# Designing a minibinder for amidophosphoribosyltransferase

The target is amidophosphoribosyltransferase from Rhodobacterales, possibly a single domain of it.

Target sequence: MSATNPTTAQAATQTYQAPLRPMSLIGIFKGGDADRILMRNRGGDIVALVEGEPNDGLTLTEAGEGWAMVMEGATIHRLVIG

Starting binder sequence: SPIRQTVRRMLAIRDAAAENGATPTFYLPPGLDLDELAAEVEDDDREVPREFEDLVSPEVLDALTDIGAEILRQ

A model of the two together, with the target as the first chain:
Amino acid sequence: MSATNPTTAQAATQTYQAPLRPMSLIGIFKGGDADRILMRNRGGDIVALVEGEPNDGLTLTEAGEGWAMVMEGATIHRLVIG
Amino acid sequence: SPIRQTVRRMLAIRDAAAENGATPTFYLPPGLDLDELAAEVEDDDREVPREFEDLVSPEVLDALTDIGAEILRQ
């Protein structure tokens, strides 16, 4: 009795376009009236956050050298550039 | 080129932020600072790292343009 069908494991030729890095930090802009960041959200879409101003369910709470703290619901994300 | 436009916008934002005593931090290819990246994108015989190309998009350029405008109003 043949035990396996090797063709059921094949997936190598399929091209799959995944979202760009979700929850990634693109830029940190300190100075002026308020700190700002540019990031990708959970869906990979670009969002800009101004400190303390909710946008797209995200709130920039603090930004520093190469990092940002972003609140999403009850979760605090510490994002780093890189 | 979207890459060149994006890098030029980052330079403009850096210059604008410097008037307020600030230097923005951008995602950059490993081992390059912004000035080095700018030289790479303006040099015909150099290549831009592929991971940076995947990050820049018209949406990123638009967002950078908006942030630059906000900085200049301050």
């Amino acid at each position: 009795m043949s035990a396996t069908n090797p063709t059921t494991a094949q997936a190598a030729t399929q091209t799959y376009q995944a979202p760009l890095r979700p929850m990634s930090l693109i830029g940190i802009f300190k100075g002026g009236d308020a700190d700002r960041i540019l990031m990708r959200n959970r869906g990979g879409d670009i969002v800009a956050l101004v400190e303390g101003e909710p946008n797209d369910g995200l709130t920039l709470t603090e930004a520093g050298e190469g990092w940002a703290m972003v609140m999403e619901g009850a979760t605090i994300h510490r994002l780093v550039i890189g | 080129s979207p890459i060149r436009q994006t890098v030029r916008r980052m330079l403009a934002i850096r210059d604008a932020a410097a008037e307020n005593g600030a230097t923005p931090t951008f995602y950059l290819p490993p081992g390059l600072d912004l000035d080095e990246l700018a030289a790479e994108v303006e040099d015909d015989d150099r290549e831009v790292p592929r991971e940076f190309e995947d990050l820049v998009s018209p949406e990123v350029l638009d967002a950078l343009t908006d942030i630059g405008a906000e900085i200049l109003r301050q």

All structures and outcomes here are computed, and no experiment backs what is said about binding.

## Step 1

What follows from Y27A, in the loop after the binder's strand, together with G68A in its last helix?

Prediction: The pair comes out far ahead in the prediction and becomes the working design. Tyr27 lies against target Ile81 and Gly82. With the smaller Ala27 the binder shifts, keeping its backbone hydrogen bond to target Ile26, adding one to Tyr16 and nestling against Pro19, Ile26 and Ile81. Binder Thr23 also gains a backbone bond to target Lys30. Removing the ring may let the strand settle, while Ala68, with no lasting target contact, may stiffen its helix. Neither can be credited alone.

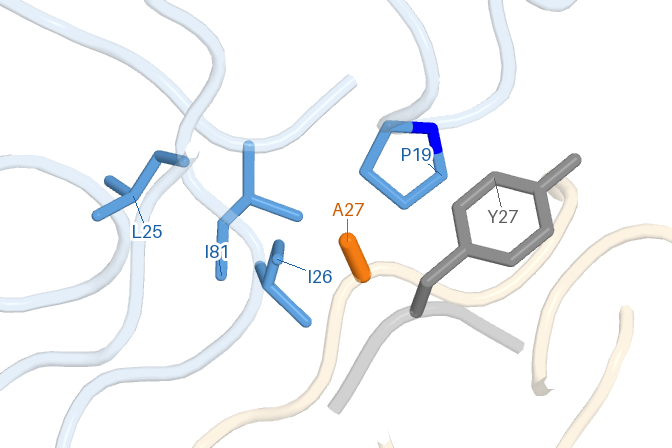
Y27A near target Pro19, Ile26 and Ile81, with the old binder overlaid on the new pose, the old side chain gray, the new one orange and target residues blue. In every panel, a dashed line is a polar contact in that particular model; the text goes by what most predictions agree on, which may be fewer bonds.

## Step 2

How does the binder fare with T23Q in the strand and E59F in the last helix?

Prediction: The calculation strongly disfavors the pair, so it is dropped. In the working design, Thr23 pairs its backbone with target Lys30 and Glu59 rests on target Ile46. The variant cannot be placed reliably on the target, leaving no new contacts to explain the result.

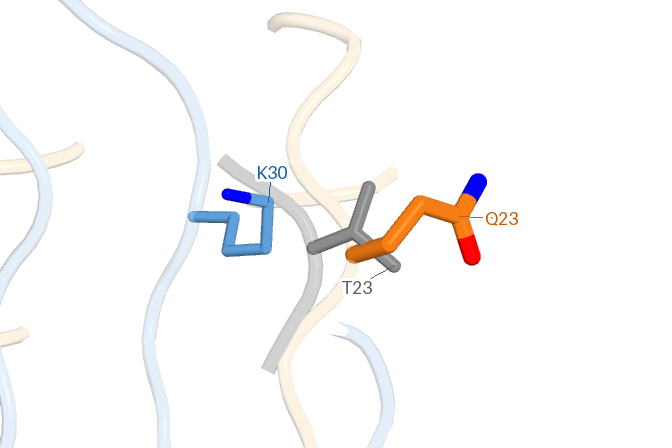
T23Q beside target Lys30.

## Step 3

What does L55N do in the binder's third helix?

Prediction: It is predicted to diminish binding, and Leu55 stays. Leucine leans on target Tyr16, whereas asparagine meets Pro19 instead, and binder Ala27 loses touch with target Ile81. A polar amide is probably a poorer partner for this patch of ring-shaped side chains.

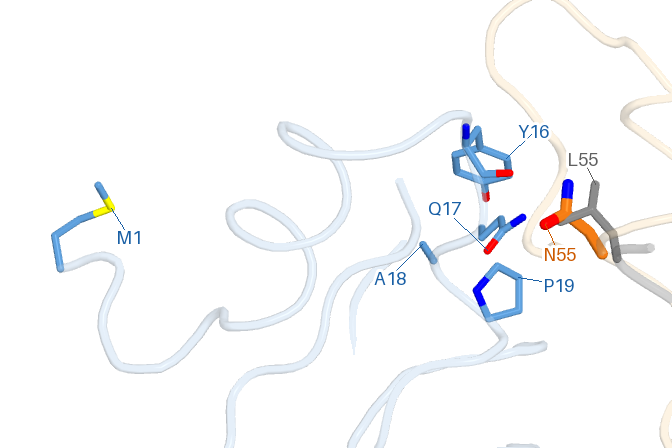
L55N with target Tyr16, Gln17, Ala18 and Pro19.

## Step 4

What happens when G21V, in the loop before the binder's strand, accompanies F26I within the strand?

Prediction: This variant falls far behind in the prediction and is set aside. Val21 presses on target Lys30 and Gly31, which glycine only brushes, while binder position 26 stays marginal to the interface. The backbone bond to target Lys30 moves from binder Thr23 to Ala22, and binder Ile13 leaves target Phe29. Either branched side chain might disturb how the strand lies.

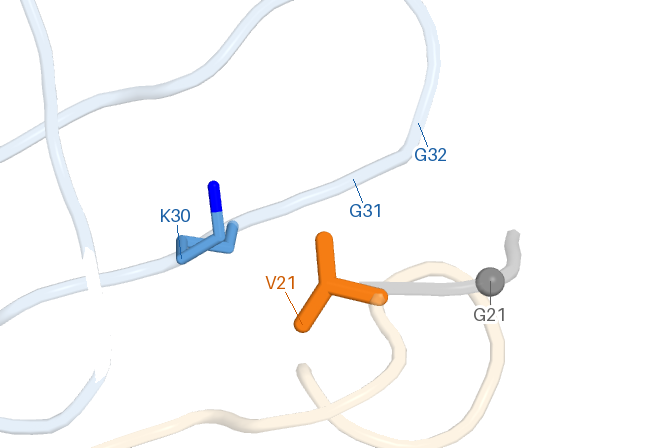
G21V next to target Lys30, Gly31 and Gly32.

## Step 5

How do P29I, in the loop after the binder's strand, and E70N, in its last helix, affect the design?

Prediction: Together they are predicted to diminish binding sharply, and neither is kept. Binder Pro29 touches target Tyr16, but isoleucine finds no consistent partner. Glu70 forms a salt bridge with target Arg36, which the shorter, neutral asparagine hardly reaches. Both losses plausibly contribute.

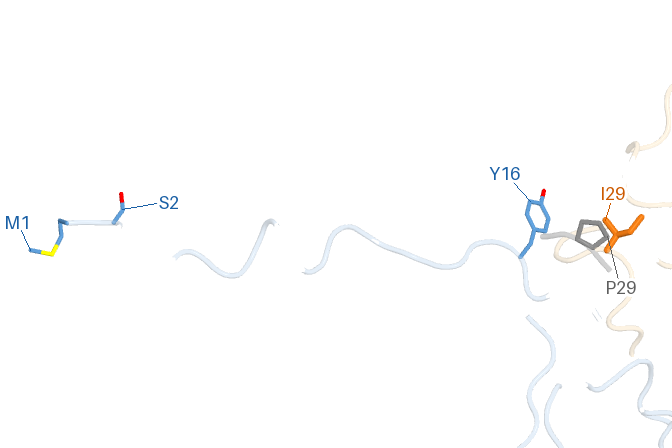
P29I with target Met1, Ser2 and Tyr16.

## Step 6

What is the effect of A63N and I67V, a turn apart on the binder's last helix?

Prediction: The pair is disfavored by the calculation, and the working design stands. Asn63 keeps alanine's contact with target Leu38 and adds Ile46, which binder Val60 gives up. Ile67 spans target Phe29, Arg36, Leu38 and Ala48, but valine reaches only Phe29 and Arg36. Thinner hydrophobic packing is a likely cost, although the substitutions are not tested separately.

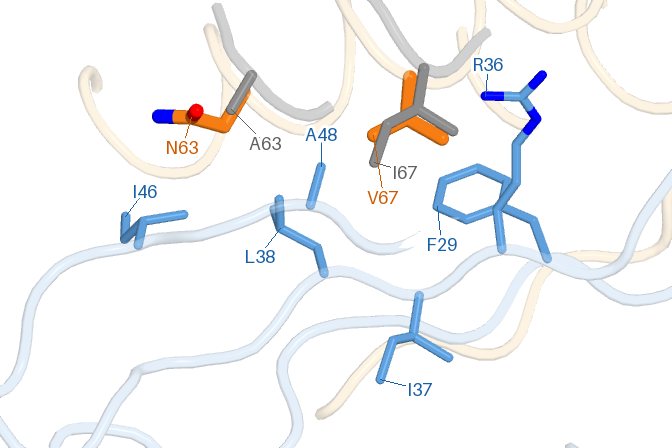
I67V and A63N among target Phe29, Arg36, Leu38, Ile46 and Ala48.

## Step 7

Where does the binder stand with A27F, just past the strand, and I71D in the last helix?

Prediction: It comes out far behind in the prediction, so both are discarded. Ala27 sits against target Pro19, Ile26 and Ile81, and Ile71 covers target Phe29 and Arg36. No trustworthy arrangement emerges for the variant. A ring might crowd the alanine site, and a carboxylate might sit poorly beside target Phe29, but both ideas are conjecture.

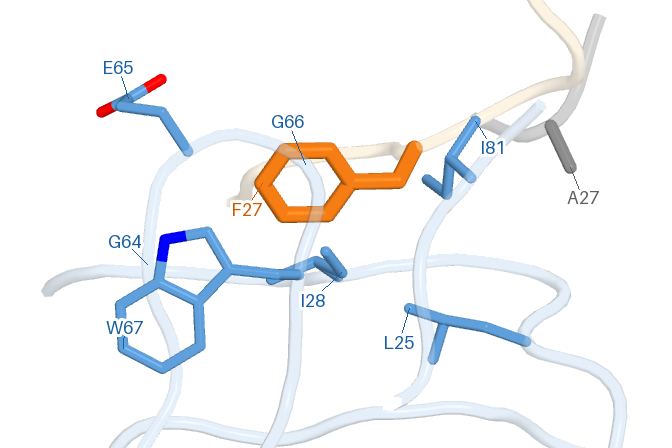
A27F overlaid on the earlier design's pose, with target Leu25, Ile28, Trp67 and Ile81.

## Step 8

What does E70R do by itself in the binder's last helix?

Prediction: The calculation disfavors it, and Glu70 is retained. The salt bridge to target Arg36 disappears, and the new arginine only grazes that residue. Since this lone substitution replaces opposite charges with like ones, it suggests that the charge pairing is useful.

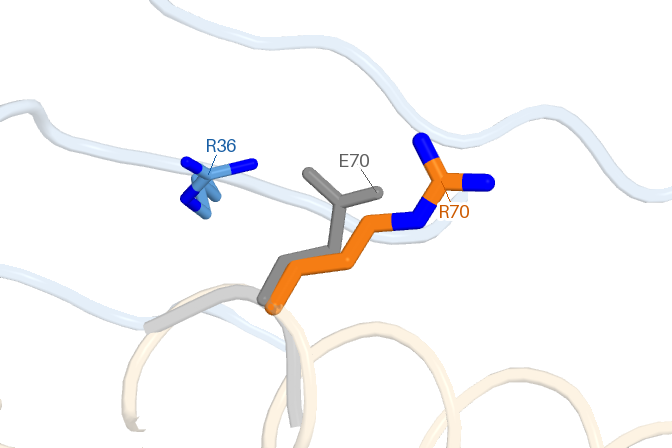
E70R opposite target Arg36.

## Step 9

How does P24V, in the middle of the binder's strand, turn out?

Prediction: It is predicted to boost binding and joins the working design. Valine rests on target Phe29 as proline does, while binder Ala22 now meets target Gly31 and binder Leu55 meets target Leu20. Valine generally suits a strand better than proline, so it may improve the backbone's fit while preserving a hydrophobic contact.

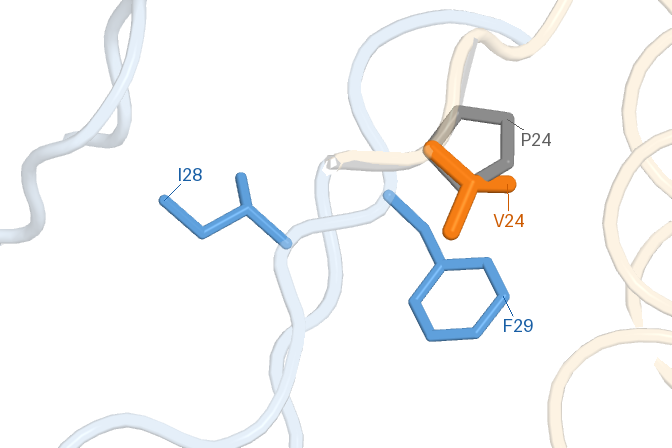
P24V with target Ile28 and Phe29.

## Step 10

What comes of V60T, early in the binder's last helix?

Prediction: This substitution is heavily disfavored by the calculation and is not carried forward. Val60 fits against target Ile26 and Ile46, whereas threonine merely skims Ile46. Farther along, binder Ile67 and Ile71 lose target Arg36, and binder Gln74 loses target Asp33. Threonine has nearly valine's shape, so the likely trouble is a hydroxyl in a hydrophobic site.

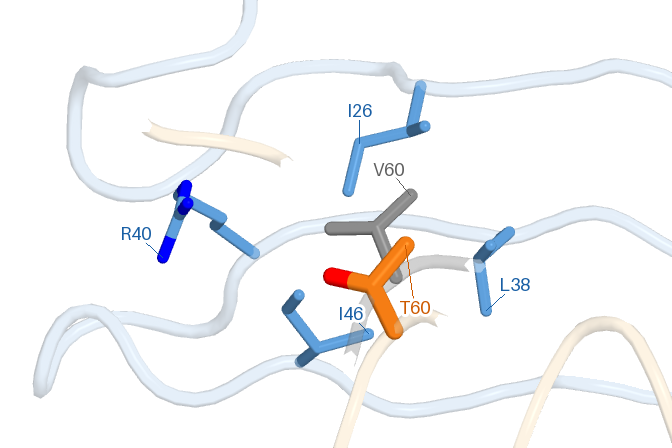
V60T among target Ile26, Leu38, Arg40 and Ile46.

## Step 11

What if V60T is combined with A22I at the start of the binder's strand?

Prediction: The combination comes out behind in the prediction, leaving the working design unchanged. Ile22 keeps alanine's contact with target Gly31 and extends to Phe29, though binder Ile13 loses that ring. Thr60 again makes only glancing contacts. The setback is smaller than with V60T alone, so Ile22 may partly compensate, but it is untested alongside Val60.

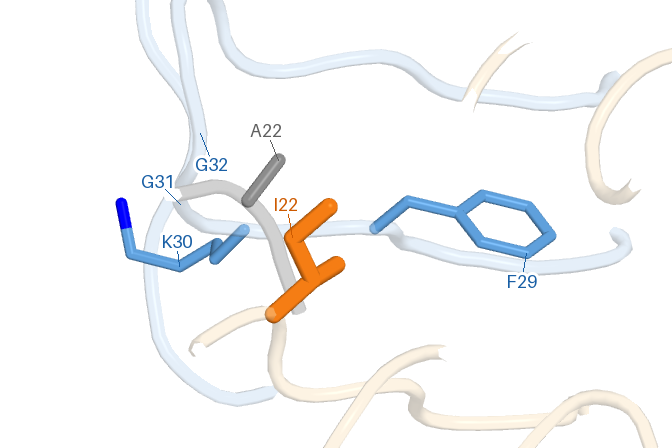
A22I near target Phe29, Lys30, Gly31 and Gly32.

## Step 12

How does the binder respond to V24G in the strand and A68Q in the last helix?

Prediction: The substitutions are predicted to diminish binding and are left out. Gly24 has no side chain to lay on target Phe29, and Gln68 loses alanine's faint touch on the same ring. Binder Glu59, Val60 and Leu64 also part from target Ile46, Ile26 and Phe29, respectively. A more flexible strand with less packing could account for this, though glutamine may share the responsibility.

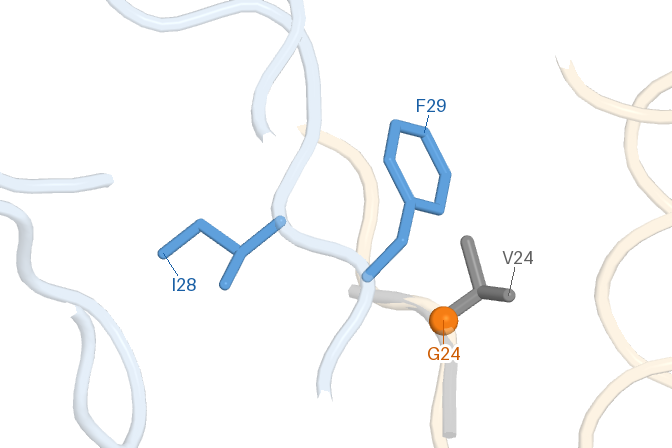
V24G beside target Ile28 and Phe29.

## Step 13

What results from T25V in the binder's strand and E59L in its last helix?

Prediction: The variant lands far behind in the prediction and is dropped. Thr25 shares a backbone hydrogen bond with target Ile28 and touches Ile81, while Glu59 lies on target Ile46. The variant's placement is too uncertain for its contacts to offer a reason. Step 2 also makes binder position 59 hydrophobic and ends similarly, but both steps replace a strand threonine too, so the cause remains open.

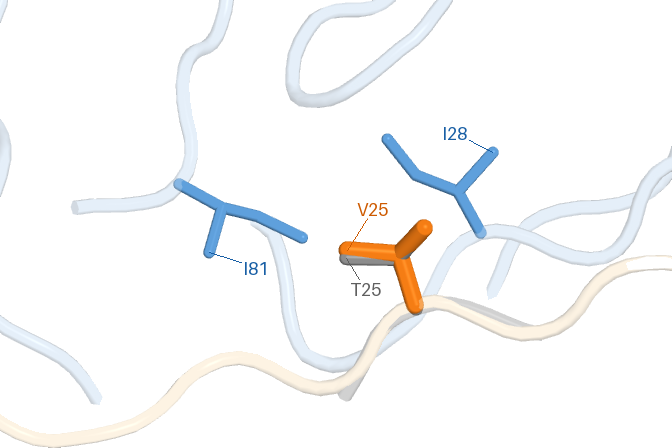
T25V with target Ile28 and Ile81.

## Step 14

What do D43R, in the binder's second helix, and V56M, in the loop before its last helix, bring?

Prediction: The pair is favored by the calculation, and both enter the working design. Neither residue at binder position 43 engages the target consistently. Met56 just reaches target Ile26, where valine has no stable contact, and binder Ala27 loses target Pro19. These small changes do not explain the gain or show which substitution supplies it.

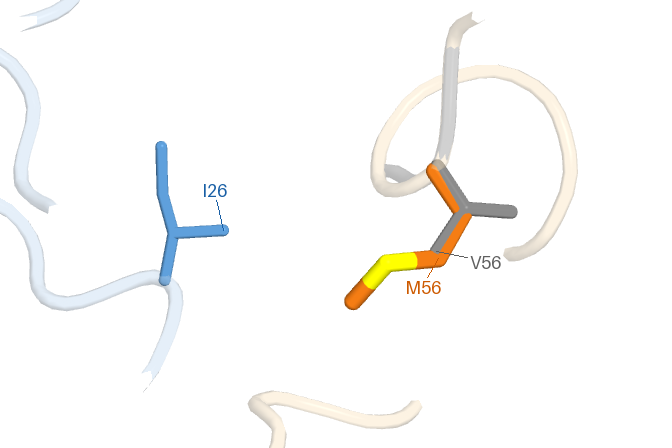
V56M near target Ile26, with the old binder overlaid on the new pose.

## Step 15

How does A63E play out in the binder's last helix?

Prediction: It comes out about level in the prediction, so Ala63 remains. Glutamate keeps the contact with target Leu38 and adds Ile46, with no evident benefit. The position seems to tolerate a larger polar residue, which hints, without proof, that I67V is the costlier substitution in step 6.

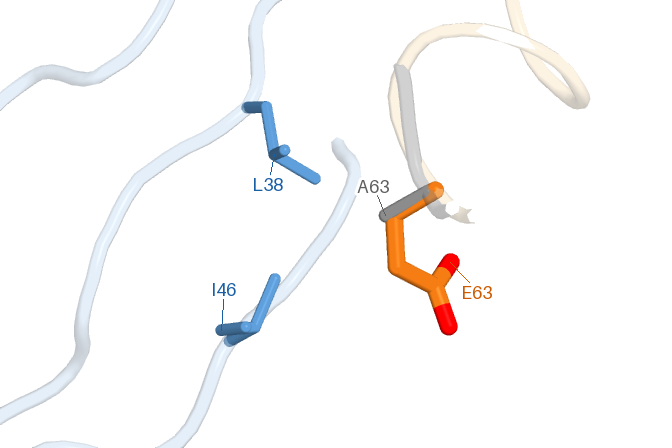
A63E against target Leu38 and Ile46.

## Step 16

What is the outcome of A22S in the binder's strand with I71Y in its last helix?

Prediction: The calculation strongly disfavors this pair, and neither is adopted. Ser22 still touches target Gly31 and adds a hydrogen bond to the Gly32 backbone. Tyr71 still covers target Phe29 and Arg36 and bonds to the Ala34 backbone, while binder Gln74 loses target Asp33. The contacts do not readily explain so large a drop; perhaps the new bonds fail to repay the cost of stripping water from polar groups.

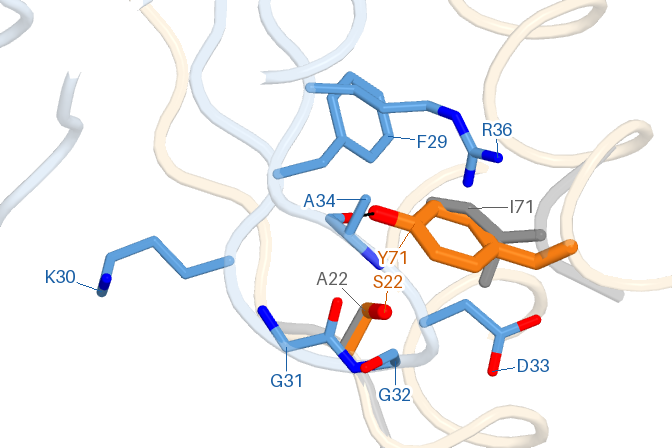
I71Y and A22S with target Phe29, Gly31, Gly32, Asp33, Ala34 and Arg36.

## What this target wants from a binder

The best design overall comes from step 14. It carries P24V, Y27A, D43R, V56M and G68A, and comes out far ahead of the start in the prediction, with a confidently modelled interface.

Final binder sequence: SPIRQTVRRMLAIRDAAAENGATVTFALPPGLDLDELAAEVERDDREVPREFEDLMSPEVLDALTDIAAEILRQ

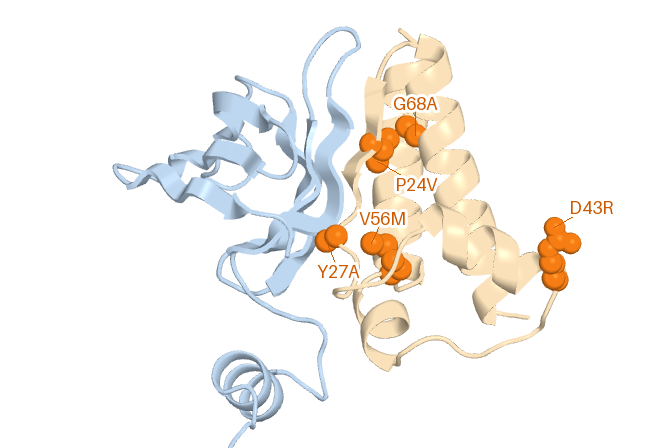
The whole final complex, with the target pale blue, the binder pale orange and side chains that differ from the start as orange spheres.

The predictions favor a binder that pairs the backbones of its Thr23, Thr25 and Ala27 with target Lys30, Ile28 and Ile26. Valine is preferred to proline at binder position 24. Small alanine appears to suit position 27, although it is only tested alongside other substitutions.

They also favor hydrophobic cover for the target's strands. Binder Ile13, Ala17, Val24, Leu64, Ile67 and Ile71 surround target Phe29, with Leu64 and Ile67 also covering target Leu38. Binder position 60 does better with nonpolar valine against target Ile26 and Ile46, and position 70 with acidic glutamate facing target Arg36. Position 63 accepts alanine or glutamate.

The calculations argue most directly against polar replacements for binder Leu55 or Val60 and a positive charge at position 70. Paired substitutions suggest caution about shortening Ile67, removing the side chain at 24, making 59 hydrophobic or replacing Ile71. Extra contacts or hydrogen bonds alone do not ensure better predicted binding.